# Recognising a Charged Helix-and-Strand Surface: A Nanobody on Ribosomal Protein bS6

The surface covered here is a patch where a helix lies beside neighbouring strands. Acidic and basic side chains crowd it, with a few greasy ones between them. It belongs to the small ribosomal subunit protein bS6 from Candidatus Desantisbacteria, and the binder is a nanobody, a single antibody domain that makes contact through three loops, CDR1 to CDR3.

Target sequence: MLRNYECVLVLDVVATDEEKEGIIQKIKEMLIQNQGEIEKVEEWGKRALAYSIKKKNEGNYLWLALKGNPELVKDMESYLKLNERILRHLILTRKVPAKIKIQKVKPKEMSANEQR

Starting binder sequence: QVQLQESGGGLVQAGGSLRLSCAASGRIFLINAVGWFRQAPGKEREFVAAVKLQSGKTYYADSVKGRFTISRDNAKNTVFLQMNSLKPEDTAVYYCAGSNTISGVEDEESYDYWGKGTQVTVSS

The predicted pose of the binder on its target:
């Protein structure tokens, strides 16, 4: 049974595009073994860390939406823990596997302003 | 940044064939699906075909099924559109597009990166 996951990777800011490609390729290989695929990739960019990780105060954030068998999580955890360019990772089950019609028309400006 | 470059367009007689290529460069790890769209003069741009880069699953507009074939060479970061049995109504500028997502591959609004287009002209 295929499940939906989100994966956040916090990469060392020194990671090159080639190293990022390598990480993505390895994840794709694990996805093949688990009947899955990458559904979306977003690069959130460099951000300050709330606290130091491995003596680093910044990280480069990469977000993935994934689909795969539950065994995917074990395979990914094993790999991600050992990669020295990955400062932190988080894998979450996604609640809604929404196959929604895409409607990118109209307002980009959500009025979610908060006064503070 | 991602760049997409189309090639292979040109003039061909009805019944003939052309093969379009779309080469991707730059931060290609962001691309998960590639689609072809076309726009004839005075008409809206329409979906032609798409492929999910990892699985290889393909999608076609009804008007091209059985005549067009989309394929990929991931090692060279290139997607192809083989166009057979061409008709005058296939005359258009053809655009290659790349998406961060595999959802909604038939919807042009799902695509994040666009090539400049290549002209295909099919004469009677």
């Amino acid at each position: 049974m295929l499940r939906n996951y989100e994966c956040v990777l916090v990469l060392d800011v020194v990671a090159t595009d080639e190293e990022k490609e390598g990480i993505i390729q390895k994840i794709k290989e694990m996805l093949i073994q688990n009947q899955g695929e990458i559904e979306k990739v977003e690069e959130w960019g460099k951000r300050a860390l709330a606290y130091s990780i491995k003596k680093k105060n910044e990280g480069n954030y990469l977000w993935l939406a994934l689909k795969g068998n539950p065994e995917l999580v074990k395979d990914m955890e094993s790999y991600l823990k050992l990669n020295e360019r990955i400062l932190r990772h988080l894998i979450l089950t996604r609640k809604v596997p929404a196959k929604i019609k895409i409607q990118k028309v109209k307002p980009k400006e959500m009025s979610a302003n908060e006064q503070r | 940044q991602v760049q997409l470059q189309e090639s292979g367009g040109g003039l061909v007689q009805a019944g003939g064939s052309l093969r379009l290529s779309c080469a991707a460069s730059g931060r290609i790890f962001l691309i998960n699906a590639v689609g072809w769209f076309r726009q004839a003069p005075g008409k809206e741009r329409e979906f032609v075909a798409a492929v999910k880069l990892q699985s290889g699953k393909t999608y076609y507009a009804d008007s091209v099924k059985g005549r067009f074939t989309i394929s990929r060479d991931n090692a060279k970061n290139t997607v192809f559109l083989q166009m057979n049995s061409l008709k005058p109504e296939d005359t258009a500028v053809y655009y290659c597009a790349g998406s961060n997502t595999i959802s909604g591959v038939e919807d042009e609004e799902s695509y994040d990166y666009w090539g400049k287009g290549t002209q295909v002209t099919v004469s009677s």

Numbering runs sequentially along each chain as shown, not by an antibody scheme. The target's helix contributes Asp17, Lys20, Glu21, Ile24 and Lys28, and its strands contribute Glu37 to Val41 and Glu43. In the starting model, the binder's Arg27 and Phe29 (CDR1) meet the helix, Gln54 (CDR2) lies near Lys28 and Glu37, and Asn100, Thr101 and Ile102 (CDR3) run along the strands.

Each step alters the reference, meaning the best design so far; a step that ranks higher becomes the new reference. Every structure, gain, loss and null result below is computed, not measured, and whether any of these designs truly binds is unknown.

## Step 1: Asp107Gly

The substitution Asp107Gly, in CDR3, leaves predicted binding essentially unchanged, and the reference stays as it is. Asp107 has no lasting contact with the target, and neither does the glycine that replaces it. A neutral result is what one would expect if this side chain takes no direct part in recognition.

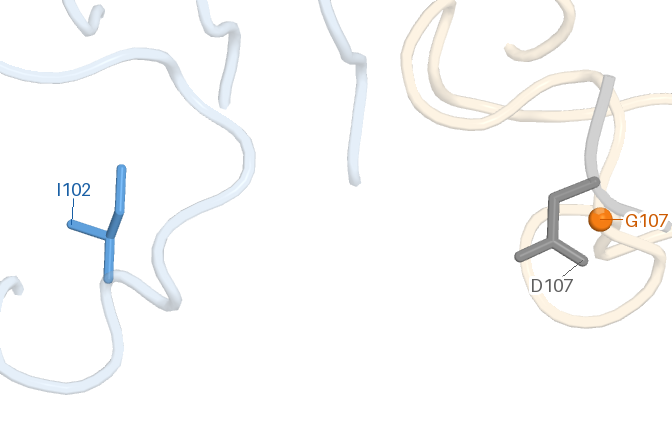
Asp107Gly, with the old side chain in gray, the new one in orange and the target's Ile102 in blue. Each close-up shows one of several predicted models, with close polar atoms joined by dashes; a bond that most other predictions lack is treated as absent in the text.

## Step 2: Arg27Asn

Arg27Asn, in CDR1, makes a much poorer predicted binder and is not kept. In the reference, Arg27 forms salt bridges with the target's Asp17 and Glu43, despite the like charge of Lys20 nearby. With Asn27 the model no longer settles on a trustworthy placement. Asparagine carries no charge, so the likely cost is the loss of those salt bridges.

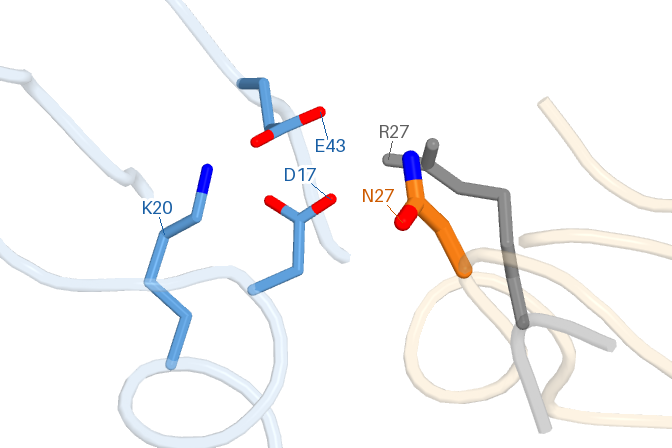
Arg27Asn, shown with the target's Asp17, Lys20 and Glu43.

## Step 3: Lys57Asn

With Lys57Asn, in CDR2, predicted binding is improved, and the design becomes the new reference. The contacts do not say why. Neither Lys57 nor Asn57 touches the target steadily, and the one recorded change nearby is a loss: the side chain of Gln54 gives up its hydrogen bond to the backbone of the target's Lys28.

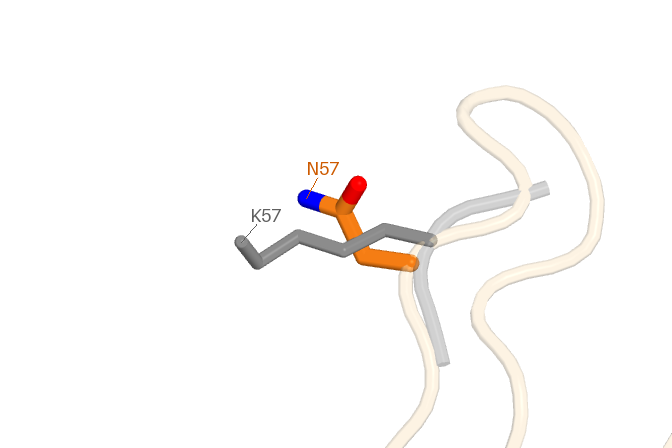
Lys57Asn, with no target residue close enough to be drawn.

## Step 4: Arg27Ile

Arg27Ile returns to the CDR1 arginine and ranks lower than the reference, which is retained. Ile27 makes only slight contact with the target's Glu21 and Glu43, and the salt bridges to Asp17 and Glu43 are gone. Some contacts are gained: the binder's Phe29 now reaches Val41 and Leu62, and Asn100 rests against Lys40. They do not make up the difference, perhaps because a greasy side chain cannot answer the acidic pair.

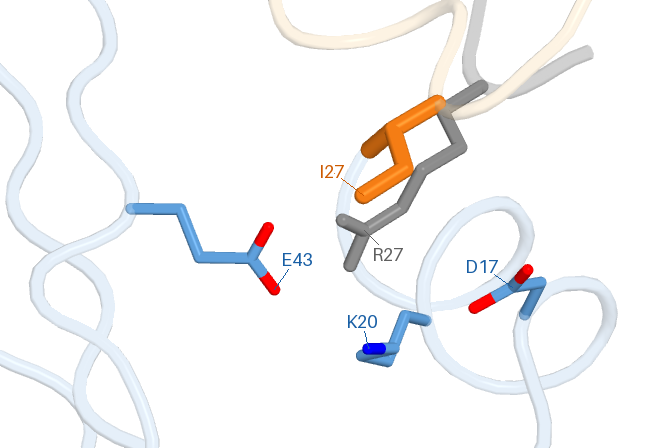
Arg27Ile, shown with the target's Asp17, Lys20 and Glu43.

## Step 5: Ile102Thr

For Ile102Thr, in CDR3, the predicted effect is strongly negative, so the reference stands. Ile102 lies against the target's Glu37 and Glu39, and its backbone hydrogen-bonds with that of Glu39. The threonine version yields no dependable pose. Threonine is smaller and more polar, and the probable loss is greasy bulk against the strand.

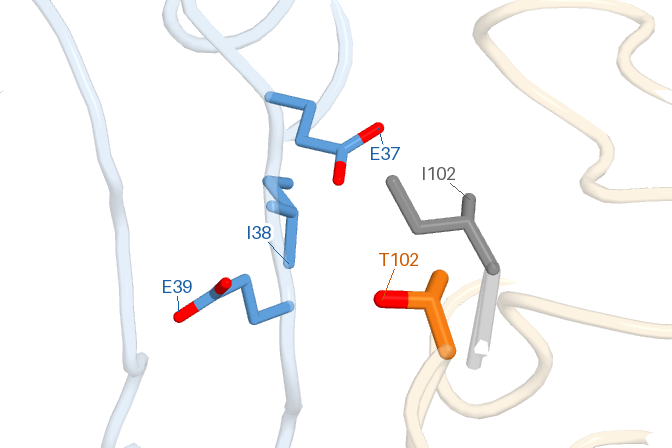
Ile102Thr, shown with the target's Glu37, Ile38 and Glu39.

## Step 6: Phe29Ile

Phe29Ile, in CDR1, ranks far lower and is set aside. The phenylalanine ring spreads over the target's Lys20, Glu21, Ile24 and Glu43, whereas the isoleucine version has no reliably modelled position. Both side chains are greasy, so what seems to matter is the broad aromatic ring, which isoleucine lacks.

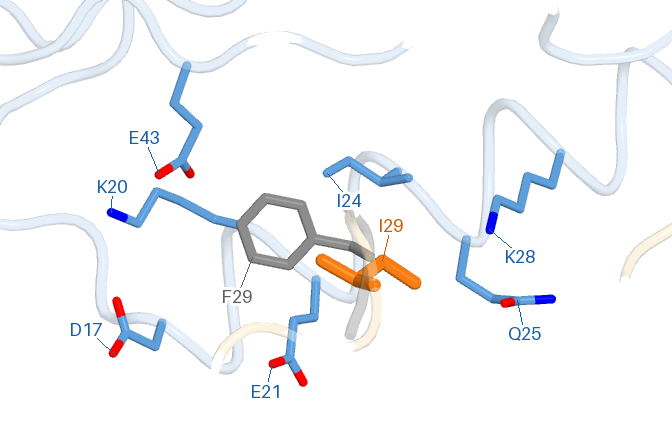
Phe29Ile, shown with target residues including Lys20, Glu21, Ile24 and Glu43.

## Step 7: Phe29Tyr/Thr101Pro

The pair Phe29Tyr/Thr101Pro, in CDR1 and CDR3, is a poorer predicted binder than the reference, which remains in place. Tyr29 keeps the contacts of the old ring, adds hydrogen bonds to the target's Lys20 and Glu43, and forms one to Glu21 through its own backbone. At 101, the threonine side chain had hydrogen-bonded to the backbone of Glu39 and rested on Lys40; Pro101 only grazes Glu39. Asn100 also exchanges its backbone-to-backbone bond with Val41 for one made by its side chain. Proline has no hydroxyl to replace threonine's, a plausible cost, though this step does not separate the two substitutions.

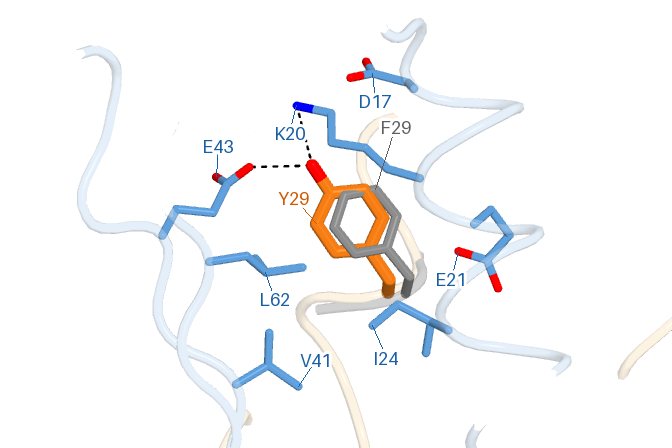
Phe29Tyr from the pair Phe29Tyr/Thr101Pro, shown with target residues including Lys20, Glu21, Ile24 and Glu43.

## Step 8: Gln54Lys

Under Gln54Lys, in CDR2, the modelled interface deteriorates badly, and the reference is unchanged. Gln54 lies against the target's Glu37, and its side chain hydrogen-bonds to the backbone of Ile38. Lys54 gives no pose worth trusting. Its positive charge may sit poorly near the target's Lys28, but this is tentative, since Glu37 could welcome it.

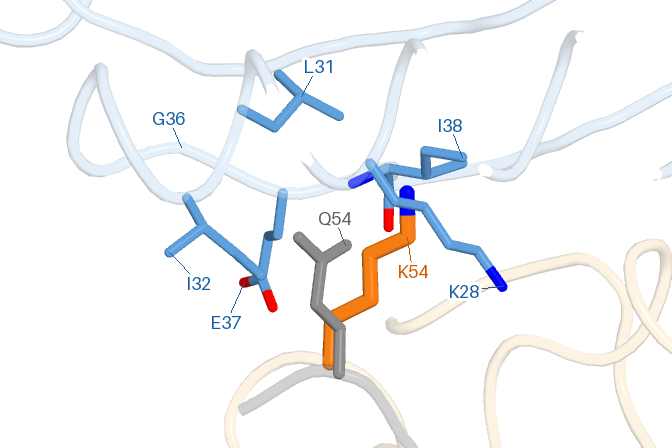
Gln54Lys, with the variant laid onto the earlier design's pose, near the target's Lys28, Glu37 and Ile38.

## Step 9: Ile102Ser

Ile102Ser, in CDR3, sharply reduces predicted binding and is not carried forward. The isoleucine's contacts with the target's Glu37 and Glu39 are again at stake, and again the model finds no firm placement. Serine is small and polar, so the result fits the same inference as the threonine variant: this position needs greasy bulk.

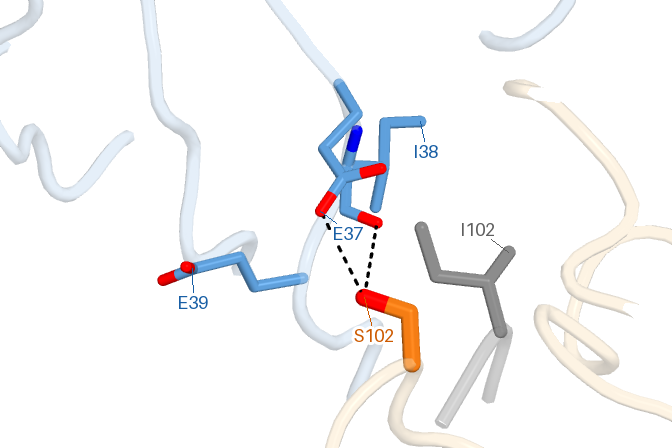
Ile102Ser, shown with the target's Glu37, Ile38 and Glu39.

## Step 10: Phe29Tyr/Thr101Trp

Phe29Tyr/Thr101Trp, spanning CDR1 and CDR3, ranks far below the reference, which is kept. Neither new side chain has a pose that can be relied on, so there are no new contacts to read. Tryptophan is much larger than threonine and may not fit where Thr101 meets the target's Glu39 and Lys40. The pair leaves the blame unassigned.

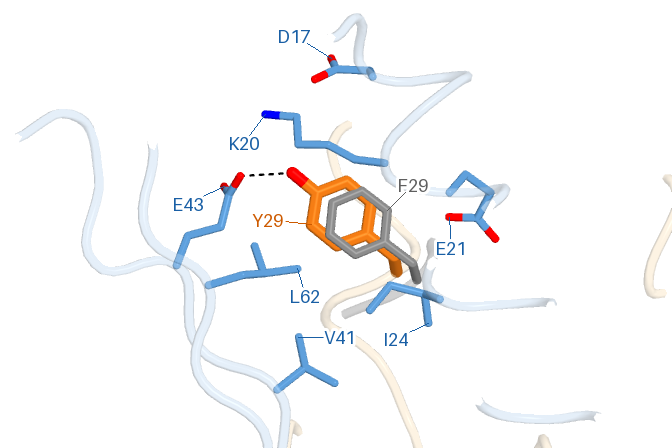
Phe29Tyr from the pair Phe29Tyr/Thr101Trp, shown with target residues including Lys20, Glu21, Ile24 and Glu43.

## Step 11: Arg27Tyr/Asn32Asp

Arg27Tyr/Asn32Asp, both in CDR1, is a far poorer predicted binder, and the reference holds. Arg27 brings its salt bridges to the target's Asp17 and Glu43, while Asn32 only skims Ile38, Lys40 and Val41. The altered design has no convincing pose. Together the substitutions remove a positive charge and add a negative one facing a surface rich in acidic groups, which may explain the fall, but their shares cannot be told apart.

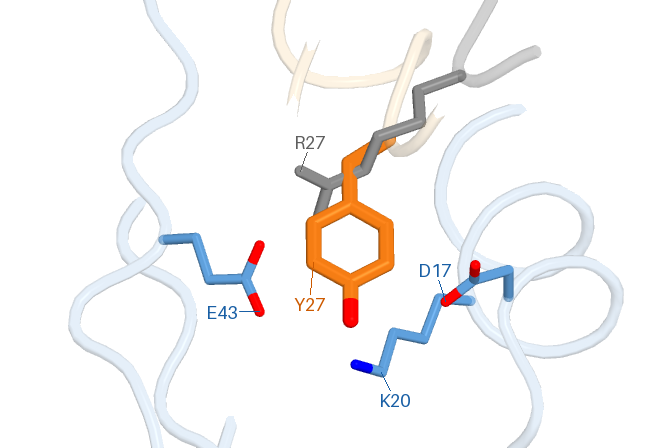
Arg27Tyr from the pair Arg27Tyr/Asn32Asp, shown with the target's Asp17, Lys20 and Glu43.

## Step 12: Leu30Ile

Leu30Ile, in CDR1, has a negative predicted effect and is dropped. The contacts alone would not suggest it. Leu30 lightly meets the target's Val41 and Glu43, and Ile30 lies more firmly against both. Asn100 gains contact with Lys40 and a side-chain hydrogen bond to the backbone of Val41. The only recorded loss is Arg27's packing against Asp17, too little to settle the cause.

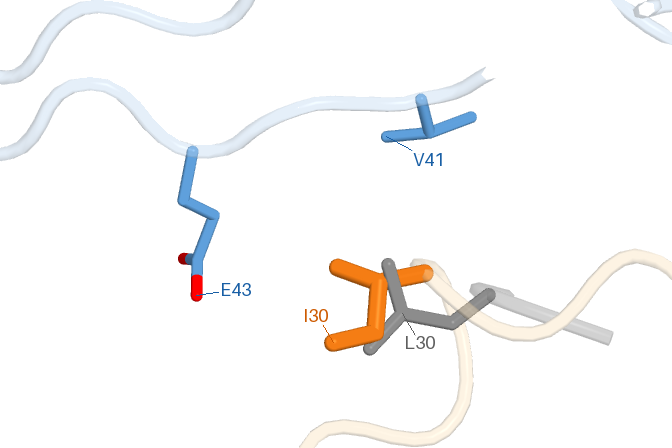
Leu30Ile, shown with the target's Val41 and Glu43.

## Step 13: Phe29Tyr

Phe29Tyr, now on its own in CDR1, ranks higher and becomes the new reference. Tyr29 rests on the target's Asp17, Lys20, Glu21 and Ile24 and hydrogen-bonds to Glu43, while Arg27 gains packing against Glu43. Tyrosine keeps the aromatic ring and adds a hydroxyl, which probably suits this mixed greasy and charged site. The result also makes the changes at Thr101 the likelier burden in the two earlier pairs.

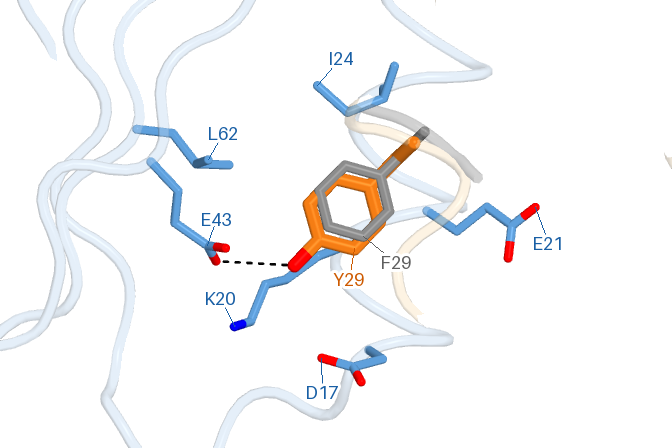
Phe29Tyr, shown with target residues including Asp17, Lys20, Glu21, Ile24 and Glu43.

## Step 14: Gln54Asp

Gln54Asp, in CDR2, reduces predicted binding, leaving the reference as it was. Asp54 gains a salt bridge with the target's Lys28 but loses the contact with Glu37 and the hydrogen bond to the backbone of Ile38, and the whole pose shifts. One attraction is won, yet a negative charge near Glu37 is probably unwelcome.

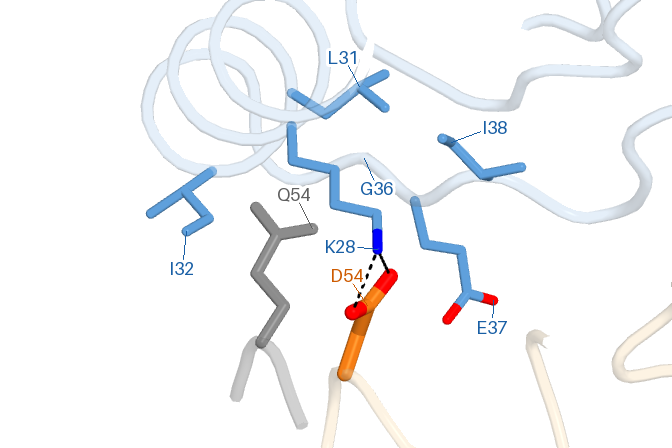
Gln54Asp, shown with target residues including Lys28, Glu37 and Ile38.

## Step 15: Arg27His/Ser103Arg

Arg27His/Ser103Arg, in CDR1 and CDR3, ranks lower than the reference and is not adopted. His27 still hydrogen-bonds to the target's Asp17 and Glu43, but the salt bridges are gone. Arg103 forms a new one with Glu39 and lies against the target's Pro97 and Ile100, whereas Ser103 had scarcely met Glu39. Tyr29 loses its contact with Asp17. Histidine is usually mostly uncharged at neutral pH, so it may be a weak stand-in for arginine, though the pair does not isolate it.

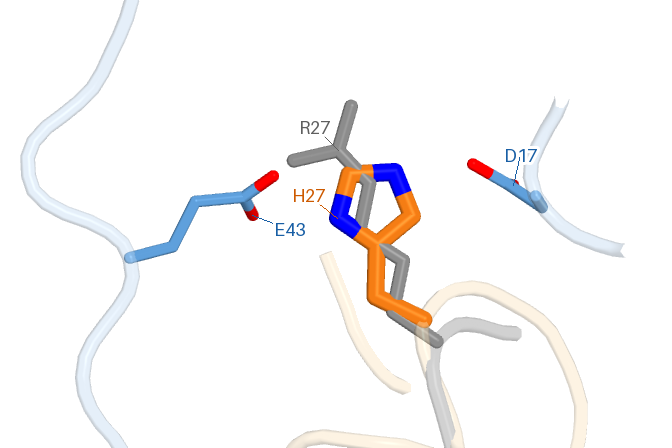
Arg27His from the pair Arg27His/Ser103Arg, shown with the target's Asp17 and Glu43.

## Step 16: Asn32Leu/Glu109Gly

With Asn32Leu/Glu109Gly, in CDR1 and CDR3, the modelled interface improves greatly, and the design becomes the reference. Leu32 settles against the target's Ile38, Lys40 and Val41, which Asn32 had only skimmed. Position 109 has no lasting contact before or after. Elsewhere, Tyr29 gains a hydrogen bond to Lys20, Gln54 trades Glu37 for Ile38, and Asn100 reaches Lys40, while Arg27 loses packing on Glu43 and Tyr29 on Asp17. A greasy leucine plausibly suits Ile38 and Val41, but no variant tests it apart from Glu109Gly.

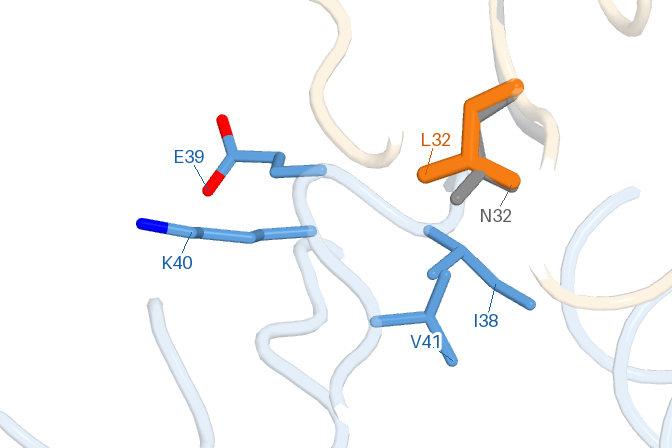
Asn32Leu from the pair Asn32Leu/Glu109Gly, shown with the target's Ile38, Glu39, Lys40 and Val41.

## The final design

The overall best is the design from step 16, which carries Phe29Tyr, Asn32Leu, Lys57Asn and Glu109Gly. It ranks far above the starting binder, and its interface is modelled with confidence.

Final binder sequence: QVQLQESGGGLVQAGGSLRLSCAASGRIYLILAVGWFRQAPGKEREFVAAVKLQSGNTYYADSVKGRFTISRDNAKNTVFLQMNSLKPEDTAVYYCAGSNTISGVEDEGSYDYWGKGTQVTVSS

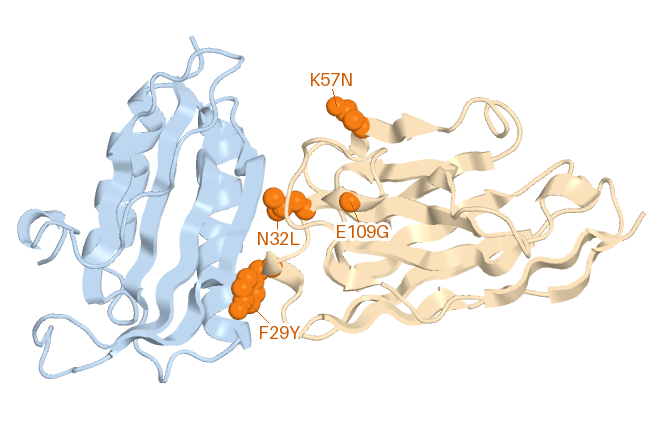
The whole final complex, with the target in pale blue, the binder in pale orange and the side chains that differ from the start as orange spheres.

## What this target wants from a binder

The predictions favor a positive charge at binder position 27, where arginine faces the target's Asp17 and Glu43. Asparagine and isoleucine each do worse alone, and tyrosine and histidine do worse within pairs. Position 29 calls for an aromatic ring over the helix: tyrosine is preferred to phenylalanine, and isoleucine fails badly.

Along the strands, position 102 favors greasy bulk, since threonine and serine both rank far lower. Thr101 is best left alone, as the pairs that put proline or tryptophan there both fall, although tyrosine at 29 helps by itself. Asn100 bonds to Val41 throughout the final model but is never varied, so its importance is only inferred.

Position 54 favors a neutral side chain that can hydrogen-bond, as glutamine does to the backbone of Ile38; a full charge of either sign lowers the ranking. Leucine at 32 looks promising beside Ile38 and Val41, with its share of the gain unproven. Leucine is also preferred to isoleucine at 30, and asparagine to lysine at 57, for reasons the contacts leave open.

What to avoid, then, is losing the charge at 27, the ring at 29 or the bulk at 102. New contacts are no guarantee either: several variants gain them and still rank lower.